The starting design was an antibody Fv, a paired heavy and light variable domain, directed against an XRE family transcriptional regulator from Campylobacter. All complexes described here were modelled, and every binding outcome is a prediction from those models rather than a measurement.

Target sequence: MEMIEFEEVLKKTELTKRDFSGLTGVAYQTIINWGSTNKIPPWVSSWLQNYIKSKSYERVKNEVLDIEGIKGD

Starting design: VH: QVQLQQWGAGLLKPSETLSLTCGVYGESYSGVYYSWVRQPPGKRLEWIGEIFSTGTTLYHPSLKSRVTISLDMSKNQFSLNLTSVTAADTAVYFCARSEIGLRPGLGPWGQGTLVTVSS VL: DIQMTQSPSFVSASVGDRVTITCRASQGVGKRVAWYQQKPGKAPKLVIYAASNLESGVPSRFSGSGSGTEFTLTISSLQPEDFATYYCQHTYNEVSFGQGTKLEIK

The two are predicted to dock like this:
Amino acid sequence: MEMIEFEEVLKKTELTKRDFSGLTGVAYQTIINWGSTNKIPPWVSSWLQNYIKSKSYERVKNEVLDIEGIKGD
Amino acid sequence: QVQLQQWGAGLLKPSETLSLTCGVYGESYSGVYYSWVRQPPGKRLEWIGEIFSTGTTLYHPSLKSRVTISLDMSKNQFSLNLTSVTAADTAVYFCARSEIGLRPGLGPWGQGTLVTVSS
Amino acid sequence: DIQMTQSPSFVSASVGDRVTITCRASQGVGKRVAWYQQKPGKAPKLVIYAASNLESGVPSRFSGSGSGTEFTLTISSLQPEDFATYYCQHTYNEVSFGQGTKLEIK
């Protein structure tokens, strides 16, 4: 995964590098250093893809819960 | 609803370590930032740093060498340590909470603690 | 790091006036901006989150707008209880606050 691609996916998911650091437990400086080394670990692409799927699922679930009058699940 | 209460010593001598604790009450969510913010008398708010509920930290670059923020999940508390204080560290210190995602604003806040570093 | 610059630093206005406060980020932050009201001796209170969303319990005379680098907070009809200092904040990378805008009621 290239750094440009990583940044584009972060923008599309409304995540910052700060948010990614918090969610994954990767130190923020390590993420910043990926831009300097252009060496993004292979797992990052898979993690982001699964995050996108999880967010799509939550949107559909919440729409169903709102229609049924059920909230906060 | 989540509430924050803070405590710690408010009067320090130069070179001492500032140590503050924030108790978190009613927390039920895990995607959370716990933050420290300070405000020198008559000046702007200054973000110090944060700890995410997973333990990952981020600090303001100008303070990074002196700051440690820690999370104790067993006590539902997080803390600020700031080493080698000077008069420039005199401020009201606040703890605060925010959630990850689209609602990133800081709230609720602790009540604030005035920390005075004597000259 | 990303700097937040507020203008004006000081506003003197009458009850009923429309007040607009501007915040500029040194680089793009999307919509990750919050606005706070702070009264003397109190913790800040969240007014606006995600650039334009009104926090629960905040009067509807408050509104926010902007994206990228330019953001505004507007009070459509100033009330006596709106006397305070207002701060913008970004949460894009390293959290940073603007220098504040002190609002006084004539």

Binder residues carry H: or L: for their chain and are numbered sequentially along it; unprefixed residues belong to the target.

The Fv sat over a helical stretch around Arg18, Asp19, Gly22 and Leu23. Arg18 formed a salt bridge with H:Glu50 and hydrogen bonds with H:Tyr33 and the L:Thr91 backbone, while Asp19 paired with L:Arg32. H:Phe52, H:Leu58 and H:Ile100 supplied nonpolar contact, and H:Leu102 and L:Tyr92 reached the neighbouring loop at Glu14 and Thr16. Each variant was built on and compared with the reference, the leading design at that point.

## Variant 1

H:Y33R/H:T54S left predicted affinity about the same. In CDR-H1, H:Tyr33 had hydrogen-bonded to Asp19 and the Arg18 backbone. Arginine made a salt bridge with Asp19 but put its positive charge beside Arg18, so attraction and repulsion may have cancelled. H:Ser54 kept the hydroxyl and its hydrogen bond to the Gly22 backbone. The starting design remained the reference.

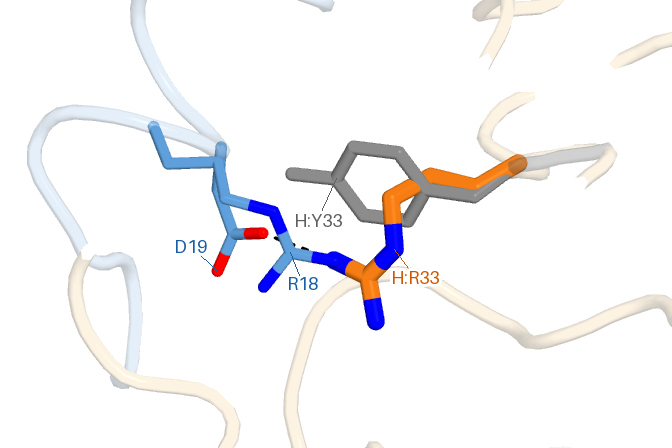
H:Y33R beside Arg18 and Asp19, with the old binder laid onto the new pose; in the close-ups, old side chains are gray, new ones orange and target residues blue. Only one of the repeated predictions is pictured each time, with dashes for its possible hydrogen bonds; the text goes by what most predictions agree on, which may be fewer bonds.

## Variant 2

With H:F52L/L:T91I, computed binding went down. The ring of H:Phe52 in CDR-H2 had covered Gly22 and Leu23, and the L:Thr91 backbone in CDR-L3 had bonded to Arg18. The variant could not be placed reliably, leaving its contacts unknown. Leucine may have covered the helix less well, or isoleucine may have suited the charged surroundings poorly.

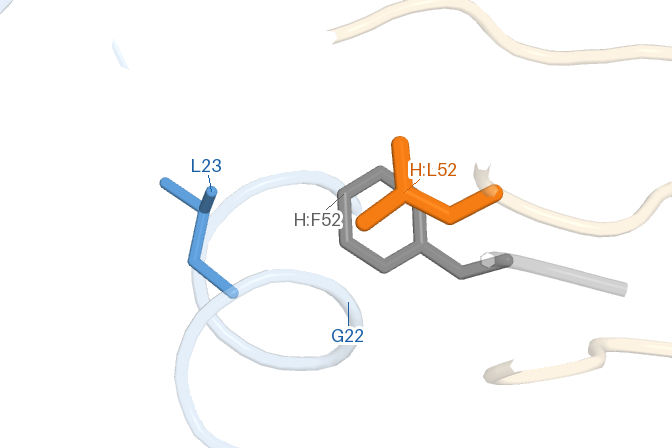
H:F52L near Gly22 and Leu23.

## Variant 3

Predicted binding was essentially unchanged by H:L58F/L:Y92P. H:Phe58 retained leucine's contacts with Arg18 and Tyr28 and extended to Ser21. L:Pro92 still lay against Thr16, and its backbone now bonded to Arg18, as did that of L:Asn93. Both positions appeared tolerant, but the added contacts brought no advantage and the swaps were not kept.

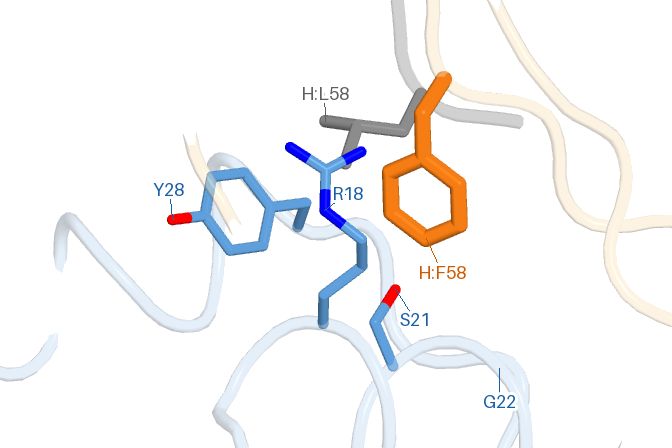
H:L58F among Arg18, Ser21, Gly22 and Tyr28.

## Variant 4

H:T56V/L:G30E increased predicted affinity. H:Thr56 had only grazed Ser21, Gly25 and Val26, whereas valine settled against Gly22 and Gly25. Glycines leave the backbone exposed, so trading a hydroxyl for a methyl plausibly improved the fit. In CDR-L1, L:Glu30 reached Lys11, where glycine had made no lasting contact, though it formed no salt bridge. Either swap could have helped, and both entered the reference.

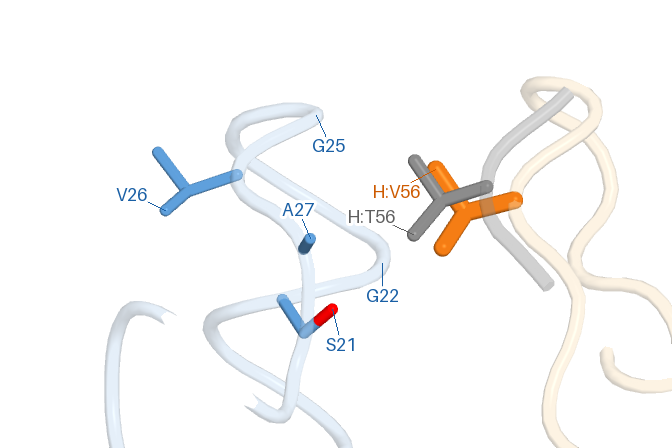
H:T56V beside Ser21, Gly22, Gly25, Val26 and Ala27.

## Variant 5

Computed binding dropped sharply with H:E50W/L:R32S. H:Glu50 had paired with Arg18, and L:Arg32 had bonded to the Glu14 backbone and rested against Thr16. No dependable pose emerged. Tryptophan replaced the counter-charge for Arg18 with a bulky ring, and serine was probably too short to reach the loop; either change could have been costly.

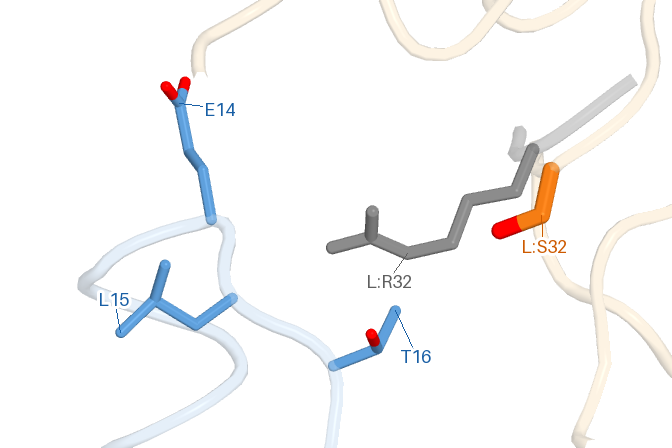
L:R32S near Glu14, Leu15 and Thr16, with the variant laid onto the earlier design's pose.

## Variant 6

H:L102K/L:E30Y made no appreciable difference to predicted affinity. In CDR-H3, lysine kept leucine's contact with Glu14 and added a salt bridge, but the H:Gly101 backbone lost its bond to Asp19. L:Tyr30 touched Lys11 as glutamate had, suggesting that a negative charge was not essential there. The reference stayed as it was.

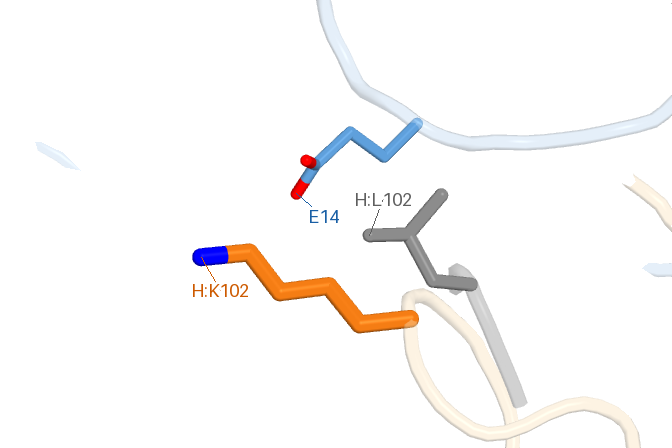
H:L102K next to Glu14.

## Variant 7

Predicted binding was weaker with H:G101R/L:T91Q. H:Gly101 had offered a backbone hydrogen bond to Asp19, while L:Thr91 by now only brushed Thr16 and Arg18. The variant's placement was too uncertain to read new contacts. A long side chain might have crowded CDR-H3 where glycine let it approach closely, although L:Gln91 could also have been responsible.

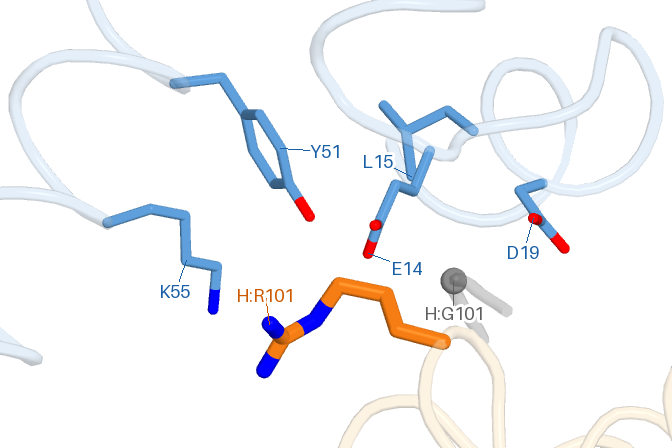
H:G101R near Glu14, Leu15, Asp19, Tyr51 and Lys55.

## Variant 8

H:T54N/H:G101Q decreased predicted affinity. The original residues had hydrogen-bonded to the Gly22 backbone and Asp19, respectively, and the model gave no trustworthy pose without them. A second setback involving H:Gly101 fitted a need for little bulk or an unusual backbone shape there. However, asparagine also removed the hydroxyl that H:Thr54 and the tolerated serine shared.

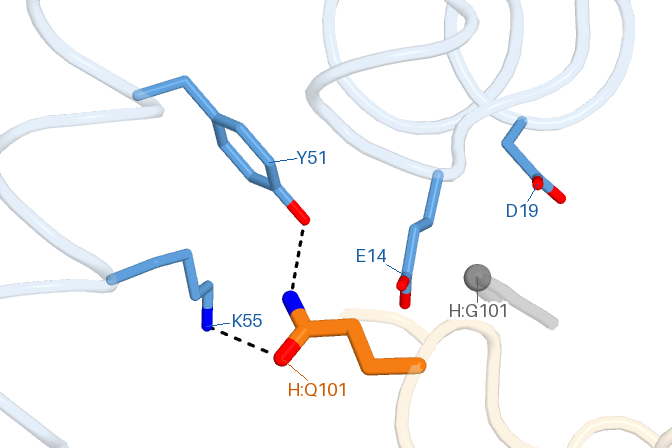
H:G101Q near Glu14, Asp19, Tyr51 and Lys55.

## Variant 9

Computed binding went up with H:G31E/L:T91D. H:Gly31 had made no consistent contact; glutamate lay along Leu23 and formed a salt bridge with Lys55. L:Asp91 turned a glancing contact into a salt bridge and a backbone hydrogen bond with Arg18. Matching acids to these basic residues apparently outweighed the loss of the H:Gly101 bond to Asp19 and a new closeness between L:Arg32 and Arg18, both positive. This variant became the reference.

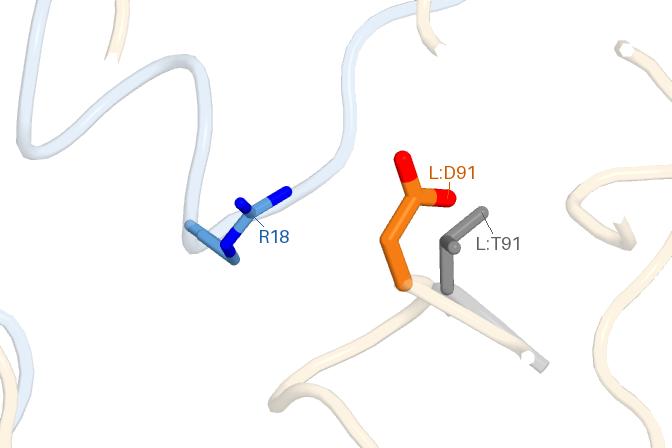
L:T91D facing Arg18.

## Variant 10

H:S98G/H:P104S made predicted binding stronger. Neither CDR-H3 position held a stable contact with the target before or after. Elsewhere, H:Phe52 gained contact with Arg18 and H:Ile100 with Gly22, while H:Tyr33 exchanged its bonds to the target backbone for one to the Arg18 side chain. Greater loop freedom may have let the interface resettle, but the contacts gave no direct explanation. Both swaps were carried forward.

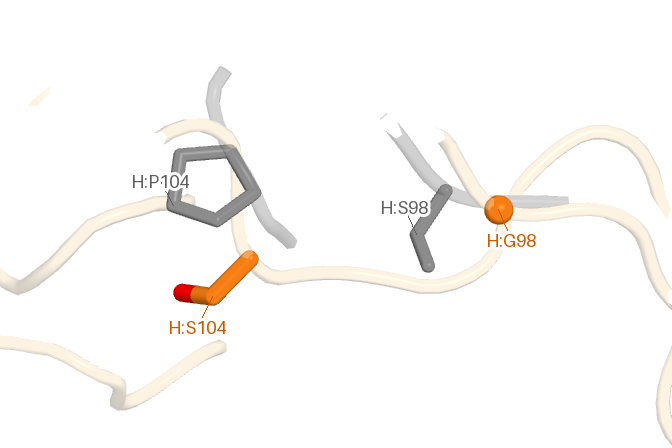
H:S98G and H:P104S, with no target residue close enough to be drawn.

## Variant 11

H:Y33R/L:R32I caused a large decrease in predicted affinity. H:Arg33 gave up tyrosine's hydrogen bond to Arg18 and again sat near that like charge while pairing with Asp19. L:Ile32 touched Thr16 but could not keep arginine's salt bridge to Asp19. Because H:Y33R had been tolerated in variant 1, losing L:Arg32 seemed the likelier cause, though the surrounding interface had changed since then.

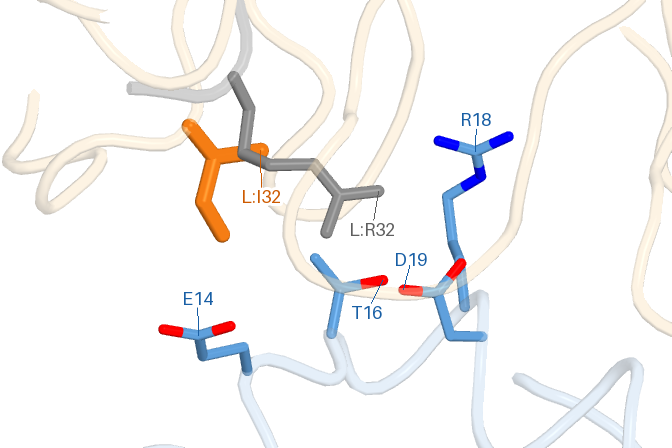
L:R32I among Glu14, Thr16, Arg18 and Asp19.

## Variant 12

Predicted affinity increased with H:L102P/L:E94S. H:Leu102 had drifted to the edge of Glu14; proline restored close contact and may have steadied CDR-H3. L:Arg32 also regained its bond to the Glu14 backbone, although L:Asn93 lost one to Tyr28. L:Ser94 only skimmed Arg18, like the glutamate before it, so its contribution was unclear. The pair was adopted into the reference.

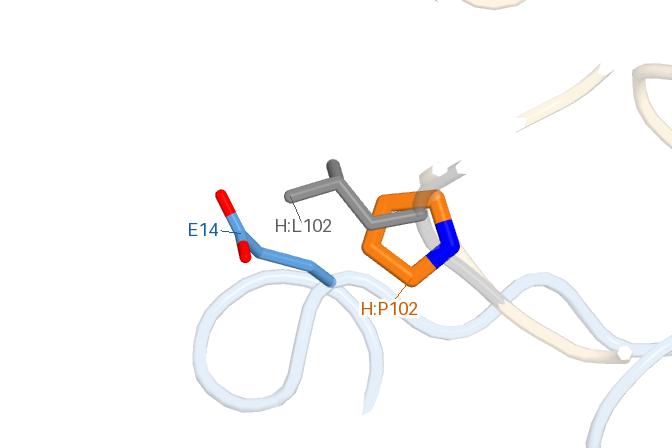
H:L102P beside Glu14.

## Variant 13

With H:E50I/L:N93T, predicted binding was weaker. Isoleucine could not sustain the H:Glu50 salt bridge and scarcely reached Arg18. L:Asn93 had bonded to the backbone of Lys17 and Arg18 and leaned on Tyr28, whereas threonine kept only faint contact. H:Tyr33 lost its Arg18 bond too. The polar network around Arg18 was thus thinned from both chains, a likely reason for the decline.

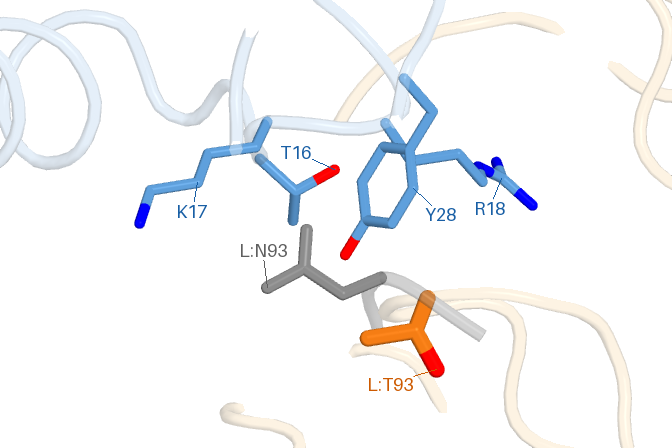
L:N93T near Thr16, Lys17, Arg18 and Tyr28.

## Variant 14

Computed binding held about level with H:Y29G/H:E31D. Neither tyrosine nor glycine at H:29 engaged the target consistently. The shorter H:Asp31 still touched Leu23 but no longer paired with Lys55, suggesting that this salt bridge contributed little. The reference was unchanged.

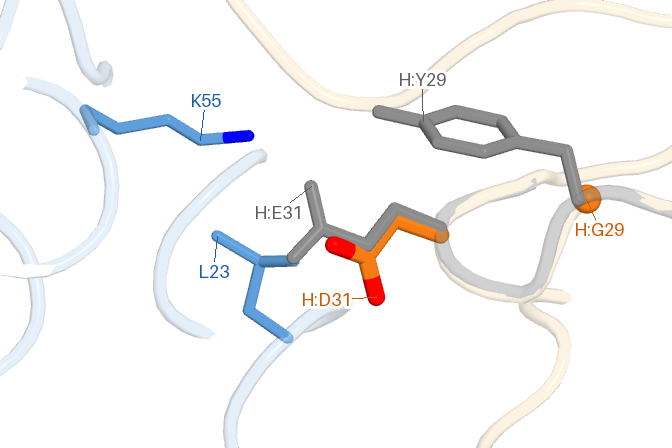
H:E31D and H:Y29G, shown with Leu23 and Lys55.

## Variant 15

H:I100G/L:N93R brought computed binding down. H:Ile100 had spanned Asp19, Gly22 and Leu23, and glycine left that surface largely uncovered. L:Arg93 lost asparagine's hydrogen bonds to the target backbone and made only marginal contact with Arg18 and Tyr28. Lost nonpolar cover and lost polar bonds were both plausible causes.

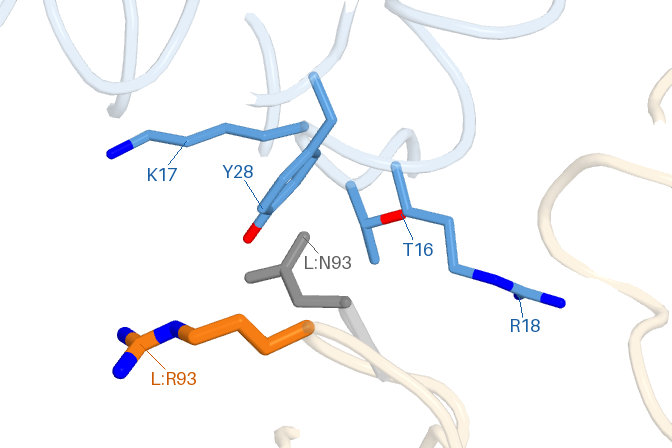
L:N93R near Thr16, Lys17, Arg18 and Tyr28.

## Variant 16

Predicted affinity decreased with H:V56L/L:R32K. L:Lys32 kept the Asp19 salt bridge and touched Thr16, but lacked arginine's bond to the Glu14 backbone, hinting that charge alone was insufficient. H:Leu56 spread beyond Gly25 to Ser21 and Ala27, while H:Leu58 lost contact with Arg18 and Tyr28. The larger side chain may have displaced its CDR-H2 neighbours.

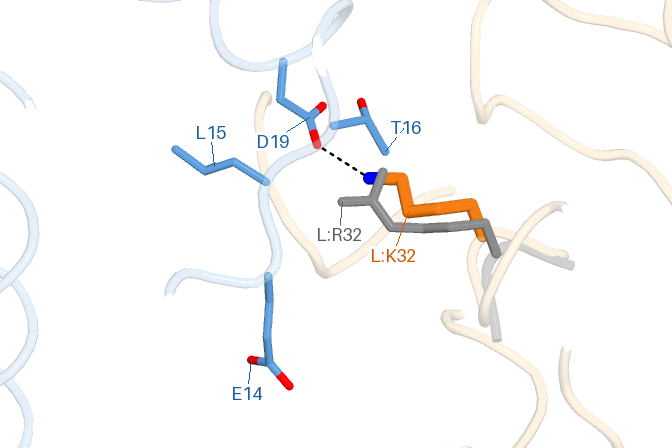
L:R32K beside Glu14, Leu15, Thr16 and Asp19.

## The resulting design

Variant 12 was the best design overall, with a confidently modelled interface and much stronger predicted binding than the start. It carried H:G31E/H:T56V/H:S98G/H:L102P/H:P104S and L:G30E/L:T91D/L:E94S.

Final design: VH: QVQLQQWGAGLLKPSETLSLTCGVYGESYSEVYYSWVRQPPGKRLEWIGEIFSTGVTLYHPSLKSRVTISLDMSKNQFSLNLTSVTAADTAVYFCARGEIGPRSGLGPWGQGTLVTVSS VL: DIQMTQSPSFVSASVGDRVTITCRASQGVEKRVAWYQQKPGKAPKLVIYAASNLESGVPSRFSGSGSGTEFTLTISSLQPEDFATYYCQHDYNSVSFGQGTKLEIK

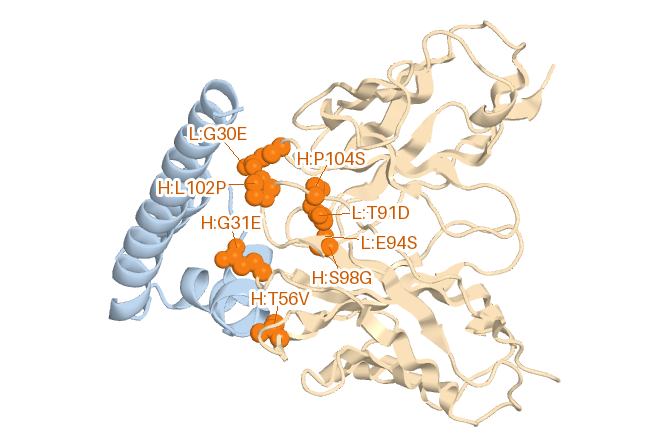
The whole final complex, with the target pale blue, the binder pale orange and side chains that differ from the start as orange spheres.

## What the target wanted

The predictions favored a polar network centred on Arg18, with an acid at H:50, a hydrogen bond from H:Tyr33, and L:Asn93 holding the nearby target backbone. Aspartate was the preferred residue tried at L:91, though only its backbone bond persisted in the final model. At L:32 they favored arginine, whose branched, charged head could link Asp19 to the Glu14 backbone.

Around Gly22, Leu23 and Gly25, the models preferred close nonpolar cover from H:Phe52, H:Ile100 and a compact H:Val56, with a small hydroxyl side chain at H:54. In CDR-H3 they favored glycine at H:101 and proline at H:102, along with H:Gly98 and H:Ser104 away from the target. H:29, H:31, H:58, L:30 and L:92 accepted alternatives, and salt bridges to Glu14 or Lys55 showed no clear benefit.

The changes to avoid, on these predictions, were removing the H:Glu50 charge, replacing L:Arg32 or L:Asn93, adding bulk at H:101, and shrinking H:Phe52 or H:Ile100. Since swaps always came in pairs, each of these preferences remained an inference.